Fitting a nanobody to a Bacteroidota aspartic protease

A site that mixes charged side chains, exposed backbone and hydrocarbon poses a chemical problem: a binder has to cover nonpolar surface while compensating the polar groups it takes away from water. Here the site belonged to a clan AA aspartic protease from a Bacteroidota bacterium, and the binder was a nanobody (VHH) of 126 residues. All structures and outcomes were computed predictions, not measurements from an assay.

Target sequence: MFSKRTSINIQMLTIEDDGLHLIVDSEVNGKPCRLLIDTGASRTVFDQNRIFIFIKEGELEQHDKLSTGLGTDSMPTSSTSLSNFNIGELKIENFHAILLDLSHVNASYEKMGYSQIDGVLGSDVLNEYNAIIDYKKRKITLSKKKKK

Starting nanobody: DVQLVESGGGLVQAGGSLRVSCAASGRTFSIDAMGWFRQAPGKEREFVAAILMILRNTYYADSVKGRFTISRDSAKNTVYLQMNSLKPEDTAVYYCAARDDFDVETLARADGYDYWGQGTQVTVSS

The two are predicted to dock like this:
Amino acid sequence: MFSKRTSINIQMLTIEDDGLHLIVDSEVNGKPCRLLIDTGASRTVFDQNRIFIFIKEGELEQHDKLSTGLGTDSMPTSSTSLSNFNIGELKIENFHAILLDLSHVNASYEKMGYSQIDGVLGSDVLNEYNAIIDYKKRKITLSKKKKK
Amino acid sequence: DVQLVESGGGLVQAGGSLRVSCAASGRTFSIDAMGWFRQAPGKEREFVAAILMILRNTYYADSVKGRFTISRDSAKNTVYLQMNSLKPEDTAVYYCAARDDFDVETLARADGYDYWGQGTQVTVSS
Repeated sequence: MFSKRTSINIQMLTIEDDGLHLIVDSEVNGKPCRLLIDTGASRTVFDQNRIFIFIKEGELEQHDKLSTGLGTDSMPTSSTSLSNFNIGELKIENFHAILLDLSHVNASYEKMGYSQIDGVLGSDVLNEYNAIIDYKKRKITLSKKKKK
Repeated sequence: DVQLVESGGGLVQAGGSLRVSCAASGRTFSIDAMGWFRQAPGKEREFVAAILMILRNTYYADSVKGRFTISRDSAKNTVYLQMNSLKPEDTAVYYCAARDDFDVETLARADGYDYWGQGTQVTVSS
């Protein structure tokens, strides 16, 4: 079975004391979305401070083990469903997005004169779509896994 | 691999302050989160605080919120735990831990951490 591929330009930014950050442009619910590529992030996350660019206020879900009476083994999180999440020609419908405060990262970007990011593209997407990050060509290539 | 060395433990009076440090060495470029756990005699090891290395978000156990602050040295692979308003109940061996990834939902779980230090004793007297 063939897999469709999409290659997208990545922007490489030098961040003081953090080294090289890789940025890919995407689209969420028809609006431009900038994502930091982070292979160390197990989950793709979006900035809780900027998420209402893409969704309505009633679309948040709070995940808090303490509010359910369970122990403190899990950290509180917020989430939402993104109807459309597009990266190049890859189209993801109804993506379950974790929300995180990215204000610290965005403060560093603002200090350097860079545009802010809306989220972090993590290993959940990168692994699912067989990501290849090509530093020489400054591209990320995504493809669907073959059906078996 | 990655080695973690804690320092700065000691004896302090209740209400006092103490700062412990954790220096990471080795293959530190792969570390995406670091945290502090503590273990009092006869108790299970419990989560204290964590910091994401790139994103710099911080997380705290409810028992230490407002009193403890985790931070990192941007020029070194060193994290700190500033402990203020110390109580006798804070007496424990404090362990530094590191992990190669982060998953916000599991940051408080000890089994999510790949590397551990030997611990530093903090004793808070009345």

Numbering ran sequentially along each chain, without an antibody scheme, and residues below are the binder's unless marked as the target's. In the starting model, the CDR2 loop placed L55 against target L102, V105 and V120 and paired R56 with target D18. In CDR3, F102 lay along target G40, A41 and S42, while E105 paired with target R43. At each step a script made substitutions in the best design so far, called the reference.

Step 1. Against the reference, the variant with D32R, L52W and A108R lost on predicted affinity. D32 in CDR1 had touched target G40, close to the like charge of target D38. L52 in CDR2 had grazed target L100, and A108 in CDR3 had rested against target D73. Arginines near aspartates might seem attractive, but the variant could not be placed reliably and was dropped. All three side chains had grown, so crowding was a possible cause.

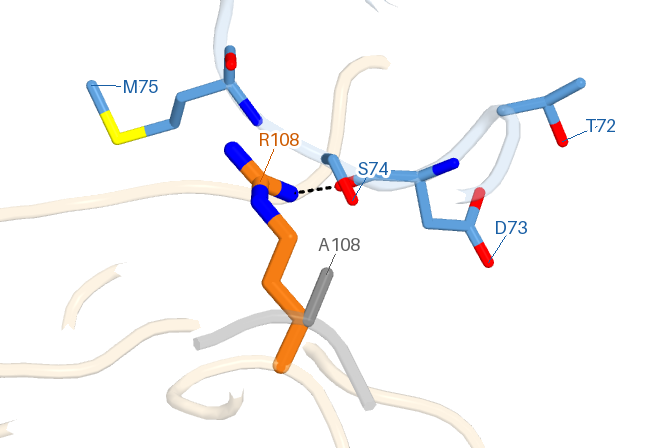
A108R near target T72, D73, S74 and M75, with the old side chain gray, the new one orange and target residues blue. Throughout, dashed lines are the polar contacts of just the one model drawn; only those that persist from model to model count as bonds in the text.

Step 2. For L55K, the affinity prediction was a steep decline from the reference. Leucine had nestled among target L102, V105 and V120, whereas the lysine variant had no dependable binding position. These hydrocarbon side chains offered nothing to replace the water around a charged amine, which probably made lysine costly to bury. L55 stayed.

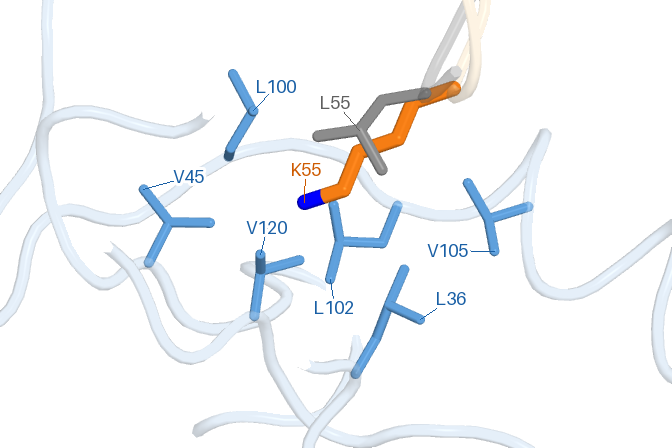
L55K laid onto the earlier design's pose, with target L36, V45, L100, L102, V105 and V120.

Step 3. The computed estimate was that F102L, D103H and E105K greatly weakened binding. In this CDR3 stretch, F102 had made backbone hydrogen bonds with target G40 and S42, D103 had brushed target S42 and R43, and E105 had formed a salt bridge with that arginine. No trustworthy complex emerged, and the set was discarded. Removing acids and adding lysine beside an arginine may have caused repulsion, though the lost aromatic ring could also have mattered.

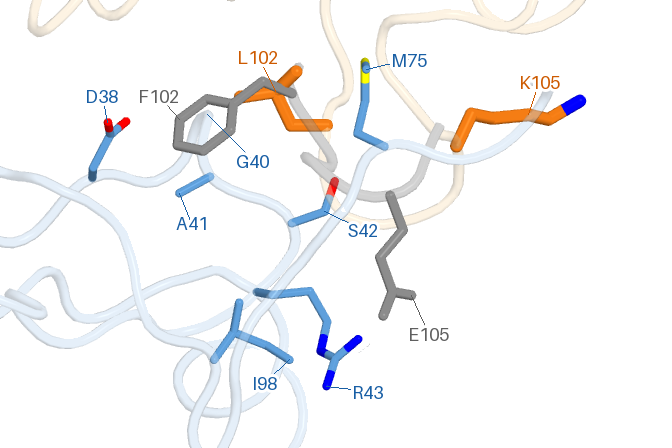
F102L and E105K laid onto the earlier design's pose, with target D38, G40, A41, S42, R43, M75 and I98.

Step 4. E105L made predicted binding stronger. Leucine gave up the salt bridge to target R43 and instead lay against target R43 and T77, while the binder's D103 took over the charge pairing. Arginine's long stem and threonine's methyl group both offer nonpolar surface, so the loop apparently gained packing while still satisfying the charge. This variant became the reference.

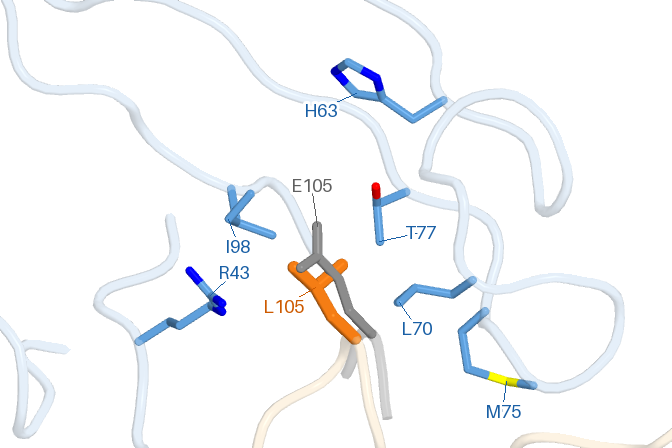
E105L with target R43, H63, L70, M75, T77 and I98.

Step 5. Next to the reference, the D103H variant was predicted to bind far worse. D103 had been lying against target S42 and R43 and holding the salt bridge inherited from position 105. Histidine, bulkier and mostly neutral, probably could not fill that role, although the new model was too uncertain to show its contacts. The aspartate was kept.

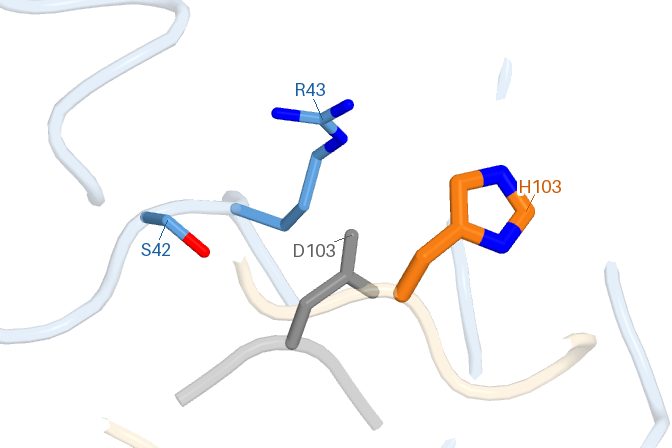
D103H with target S42 and R43.

Step 6. Y59D, D101E and F102H rendered the nanobody a much less potent binder in the prediction. Y59 in CDR2 had covered target M75, D101 had touched target G40, and F102 had lain over target G40 and A41. The variant found no convincing fit and was set aside. More polar side chains at 59 and 102 may have suited those surfaces poorly, but their effects could not be separated from that of the longer acid at 101.

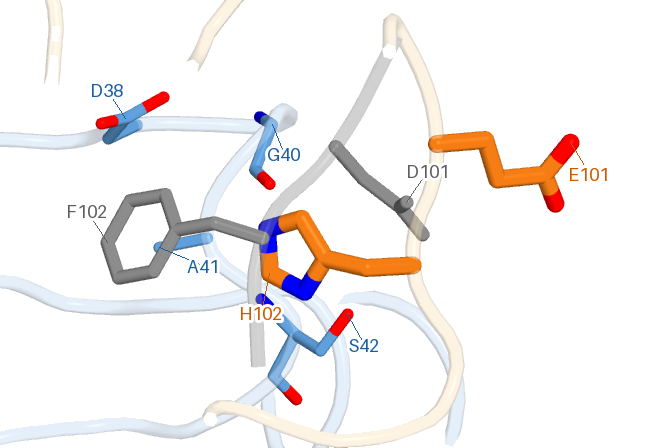
F102H and D101E laid onto the earlier design's pose, with target D38, G40, A41 and S42.

Step 7. Against the reference, the L55H variant lost heavily on predicted affinity. Leucine's contacts with target L102, V105 and V120 gave way to an unresolved interface, so L55 again remained. Together with step 2, this suggested that charge was only part of the problem: even a largely neutral polar ring seemed a poor match for this aliphatic patch.

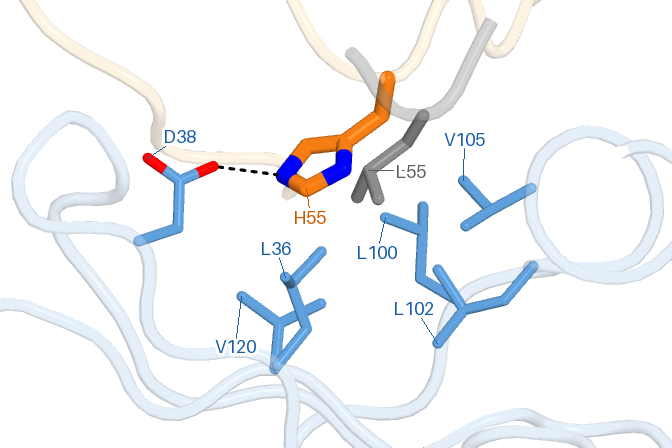
L55H with target L36, D38, L100, L102, V105 and V120.

Step 8. For L52P, R56K and F102L, computed affinity fell far below that of the reference. Previously L52 had skimmed target L100, R56 had paired with target D18, and F102 had covered target G40 and A41. No reliable new contacts could be read, and none of the substitutions was retained. Proline might have distorted CDR2, or leucine might have fitted less well than a flat ring, but this step isolated no cause.

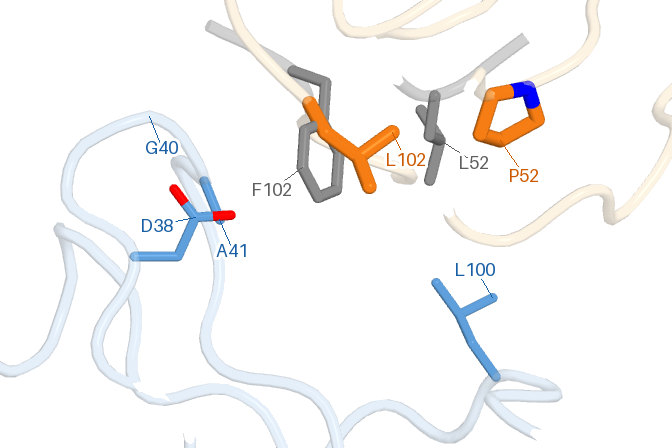
F102L and L52P with target D38, G40, A41 and L100.

Step 9. The prediction was that F102Y strengthened binding. Tyrosine preserved the contact with target G40 and A41 and the backbone hydrogen bonds to target G40 and S42, and it added a hydrogen bond to target D38. The likely benefit was that its hydroxyl supplied a donor for the carboxylate without sacrificing the ring's fit. Y102 was carried forward.

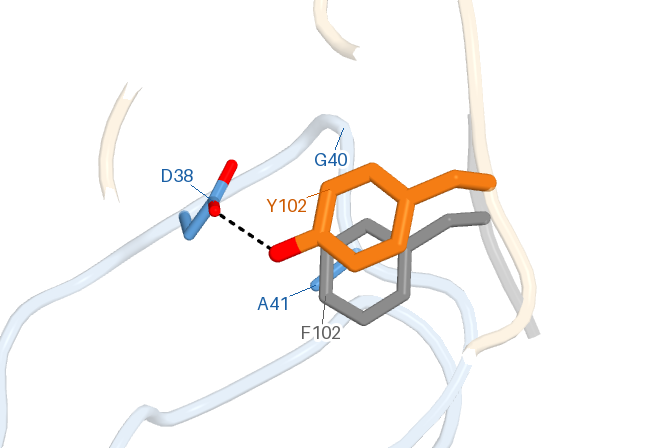
F102Y with target D38, G40 and A41.

Step 10. D32H, M53L and R56K made modelled binding stronger. H32 touched target G40 and removed a negative charge from beside target D38. Position 53 had no persistent target contact before or after, and K56 preserved arginine's salt bridge to target D18 and hydrogen bond to target S108. Elsewhere, L55 gained a backbone hydrogen bond with target V105, Y59 reached target S74 and V104 reached target P76, while L105 left target T77. Relief of repulsion was a plausible explanation, but the credit belonged to the whole set, which entered the reference.

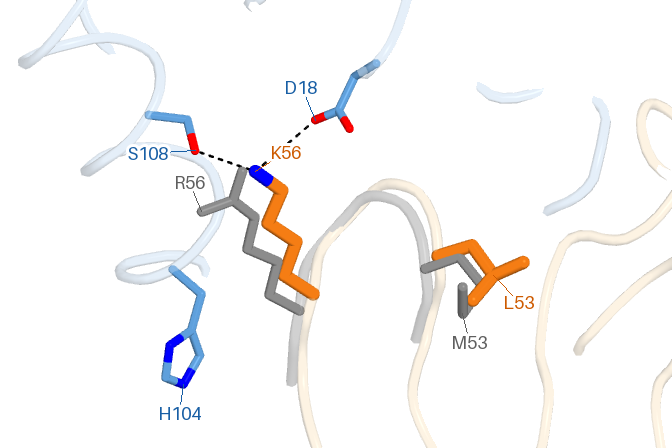
R56K and M53L with target D18, H104 and S108.

Step 11. Next to the reference, the variant with L55V, Y59V and D103Q was expected to bind far worse. L55 had contacted target V105 and V120, Y59 had contacted target S74 and M75, and D103 had paired with target R43. The shorter valines may have fallen short of their partners, and neutral glutamine could not form a salt bridge. The resulting complex was too uncertain to distinguish these explanations, and the reference stood.

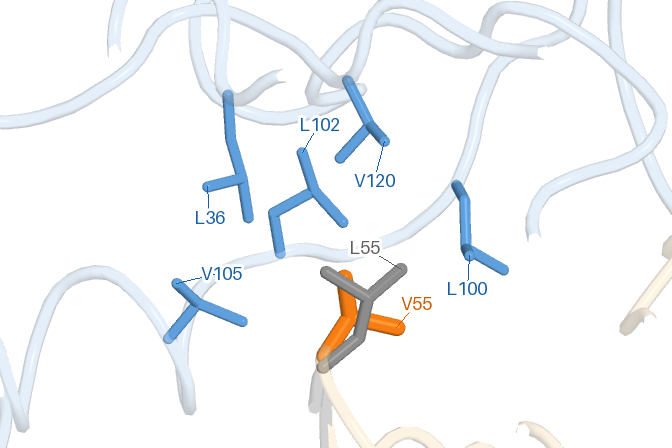
L55V with target L36, L100, L102, V105 and V120.

Step 12. K56R, Y102F and V104I left the nanobody less potent in predicted binding. R56 kept lysine's partners, F102 lost the hydrogen bond to target D38, and position 104 moved from target P76 to target L100. H32 and D101 gained hydrogen bonds to target D38 and S42, respectively. However, L55 lost its backbone bond to target V105, Y59 left target S74, and L105 left target P76. The missing hydroxyl was a reasonable suspect given step 9, though it was not isolated here. The set was rejected.

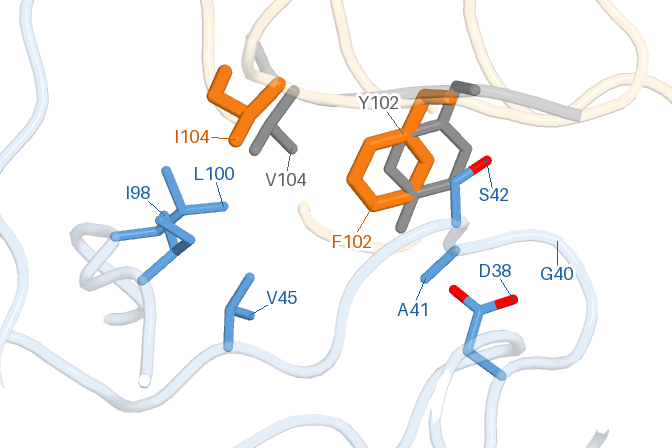
Y102F and V104I with target D38, G40, A41, S42, V45, I98 and L100.

Step 13. Against the reference, the variant with I54L, L55I and Y59L won on predicted affinity. Where I54 had only grazed the surface, L54 settled against target H21, L36 and D38. I55 still met target V105 and V120, though without the backbone bond, and L59 kept tyrosine's contacts with target S74 and M75. The binder shifted, bringing N57 against target L100 and A108 against target D73, while K56 lost target S108 and both V104 and L105 lost target P76. Different side-chain branching may have seated CDR2 more snugly. All three substitutions were carried forward, with their separate contributions unknown.

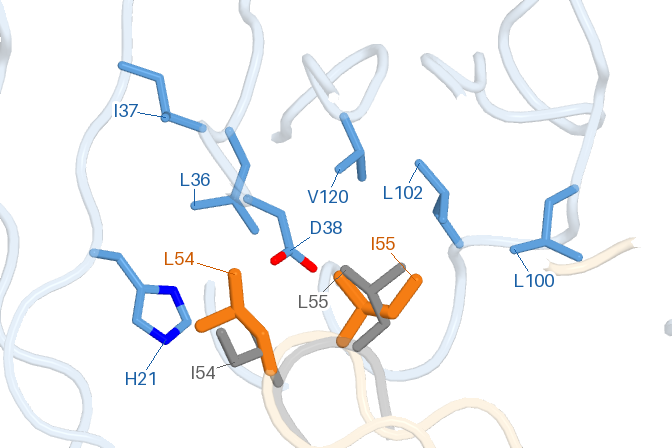
L55I and I54L with target H21, L36, I37, D38, L100, L102 and V120.

Step 14. For I55K, the affinity forecast was a large drop from the reference. Isoleucine had sat against target V105 and V120, and lysine left no credible docking arrangement. As in step 2, burying a charge was the likely obstacle, even after the surrounding loop had changed. I55 was retained.

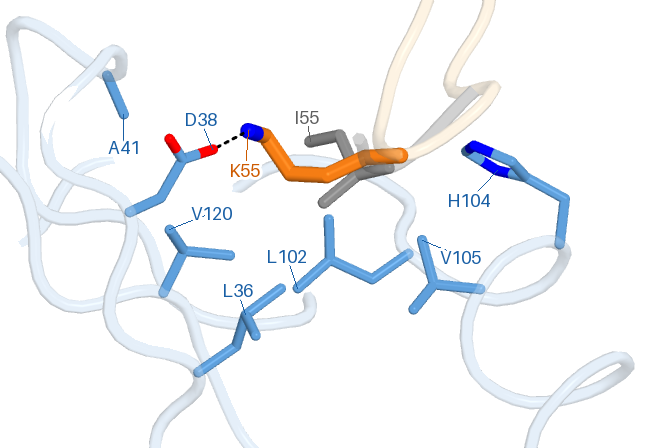
I55K with target L36, D38, A41, L102, H104, V105 and V120.

Step 15. The calculation suggested that L52I, Y102H and T106S sharply weakened binding. L52 had been touching target M75, Y102 had hydrogen-bonded to target D38 while covering target G40 and A41, and T106 in CDR3 had only skirted target D73 and S74. The variant's placement was uncertain, and it was dropped. Histidine probably lacked tyrosine's reach, but the other substitutions could also have contributed.

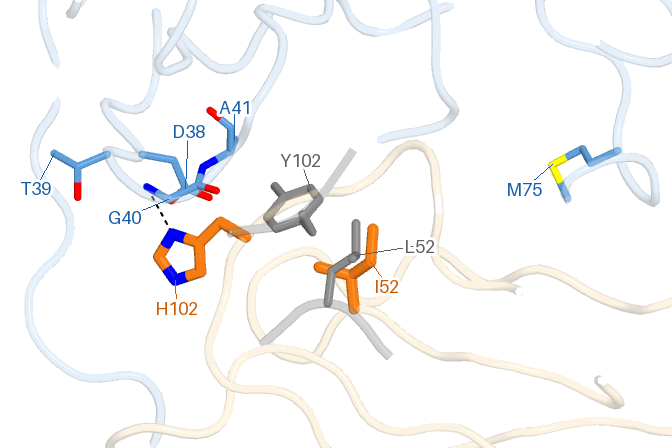
Y102H and L52I with target D38, T39, G40, A41 and M75.

Step 16. L54G, K56H and D101S made predicted binding much weaker. Glycine removed the side chain that had met target H21, L36 and D38, and histidine was unlikely to sustain the salt bridge to target D18. D101 had made only glancing contact with target T39, G40 and S42. The CDR2 losses therefore seemed likelier causes, although no dependable structure confirmed this. The reference was unchanged.

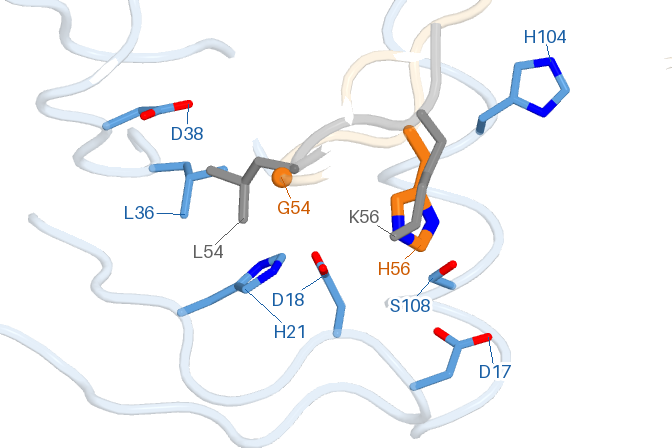
L54G and K56H with target D17, D18, H21, L36, D38, H104 and S108.

Step 17. Next to the reference, the variant with H32K, I55L and L59Y was predicted to bind worse. K32 still touched target G40, and L55 still met target V105 and V120. Y59 kept target M75 but lost target S74, and the binder's own S74, in the framework, lost its hydrogen bond to the backbone of target D17. These modest differences did not clearly explain the result. The variant was not kept.

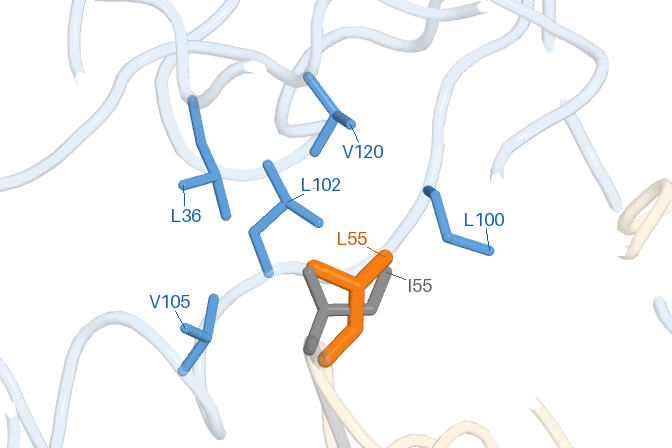
I55L with target L36, L100, L102, V105 and V120.

The best design overall came from step 13 and carried D32H, M53L, I54L, L55I, R56K, Y59L, F102Y and E105L. It was predicted to bind far better than the start, and its interface was modelled with confidence.

Final nanobody: DVQLVESGGGLVQAGGSLRVSCAASGRTFSIHAMGWFRQAPGKEREFVAAILLLIKNTLYADSVKGRFTISRDSAKNTVYLQMNSLKPEDTAVYYCAARDDYDVLTLARADGYDYWGQGTQVTVSS

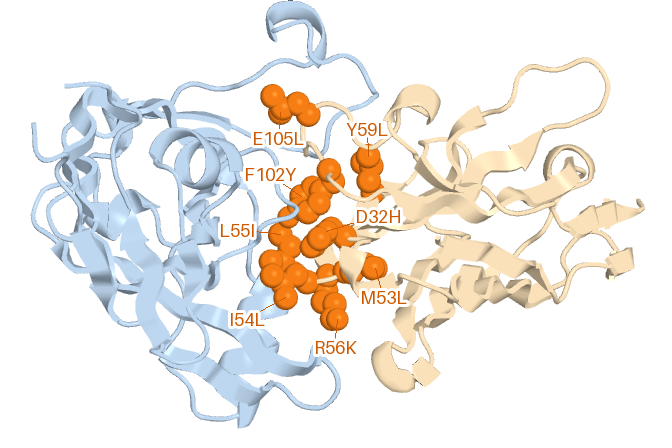
The final complex, with the target pale blue, the binder pale orange and side chains that differ from the start as orange spheres.

The predictions favored an interface carried by CDR2 and CDR3. In CDR2, that meant leucine at 54 against target H21, L36 and D38, isoleucine or leucine at 55 against target V105 and V120, a positive charge at 56 for target D18, and nonpolar side chains at 52 and 59 around target M75. In CDR3, single substitutions supported tyrosine at 102 for target D38, aspartate at 103 for target R43, and leucine at 105 alongside that arginine. Backbone hydrogen bonds tied this loop to target G40, S42, D73 and M75, and R109 paired with target D73. Histidine in place of the acid at 32 was favored only as part of a group.

The clearest things to avoid were a charged or polar side chain at 55 and loss of the acid at 103. With less certainty, since they came in combinations, the predictions also disfavored leucine or histidine at 102 and removal of the side chain at 54.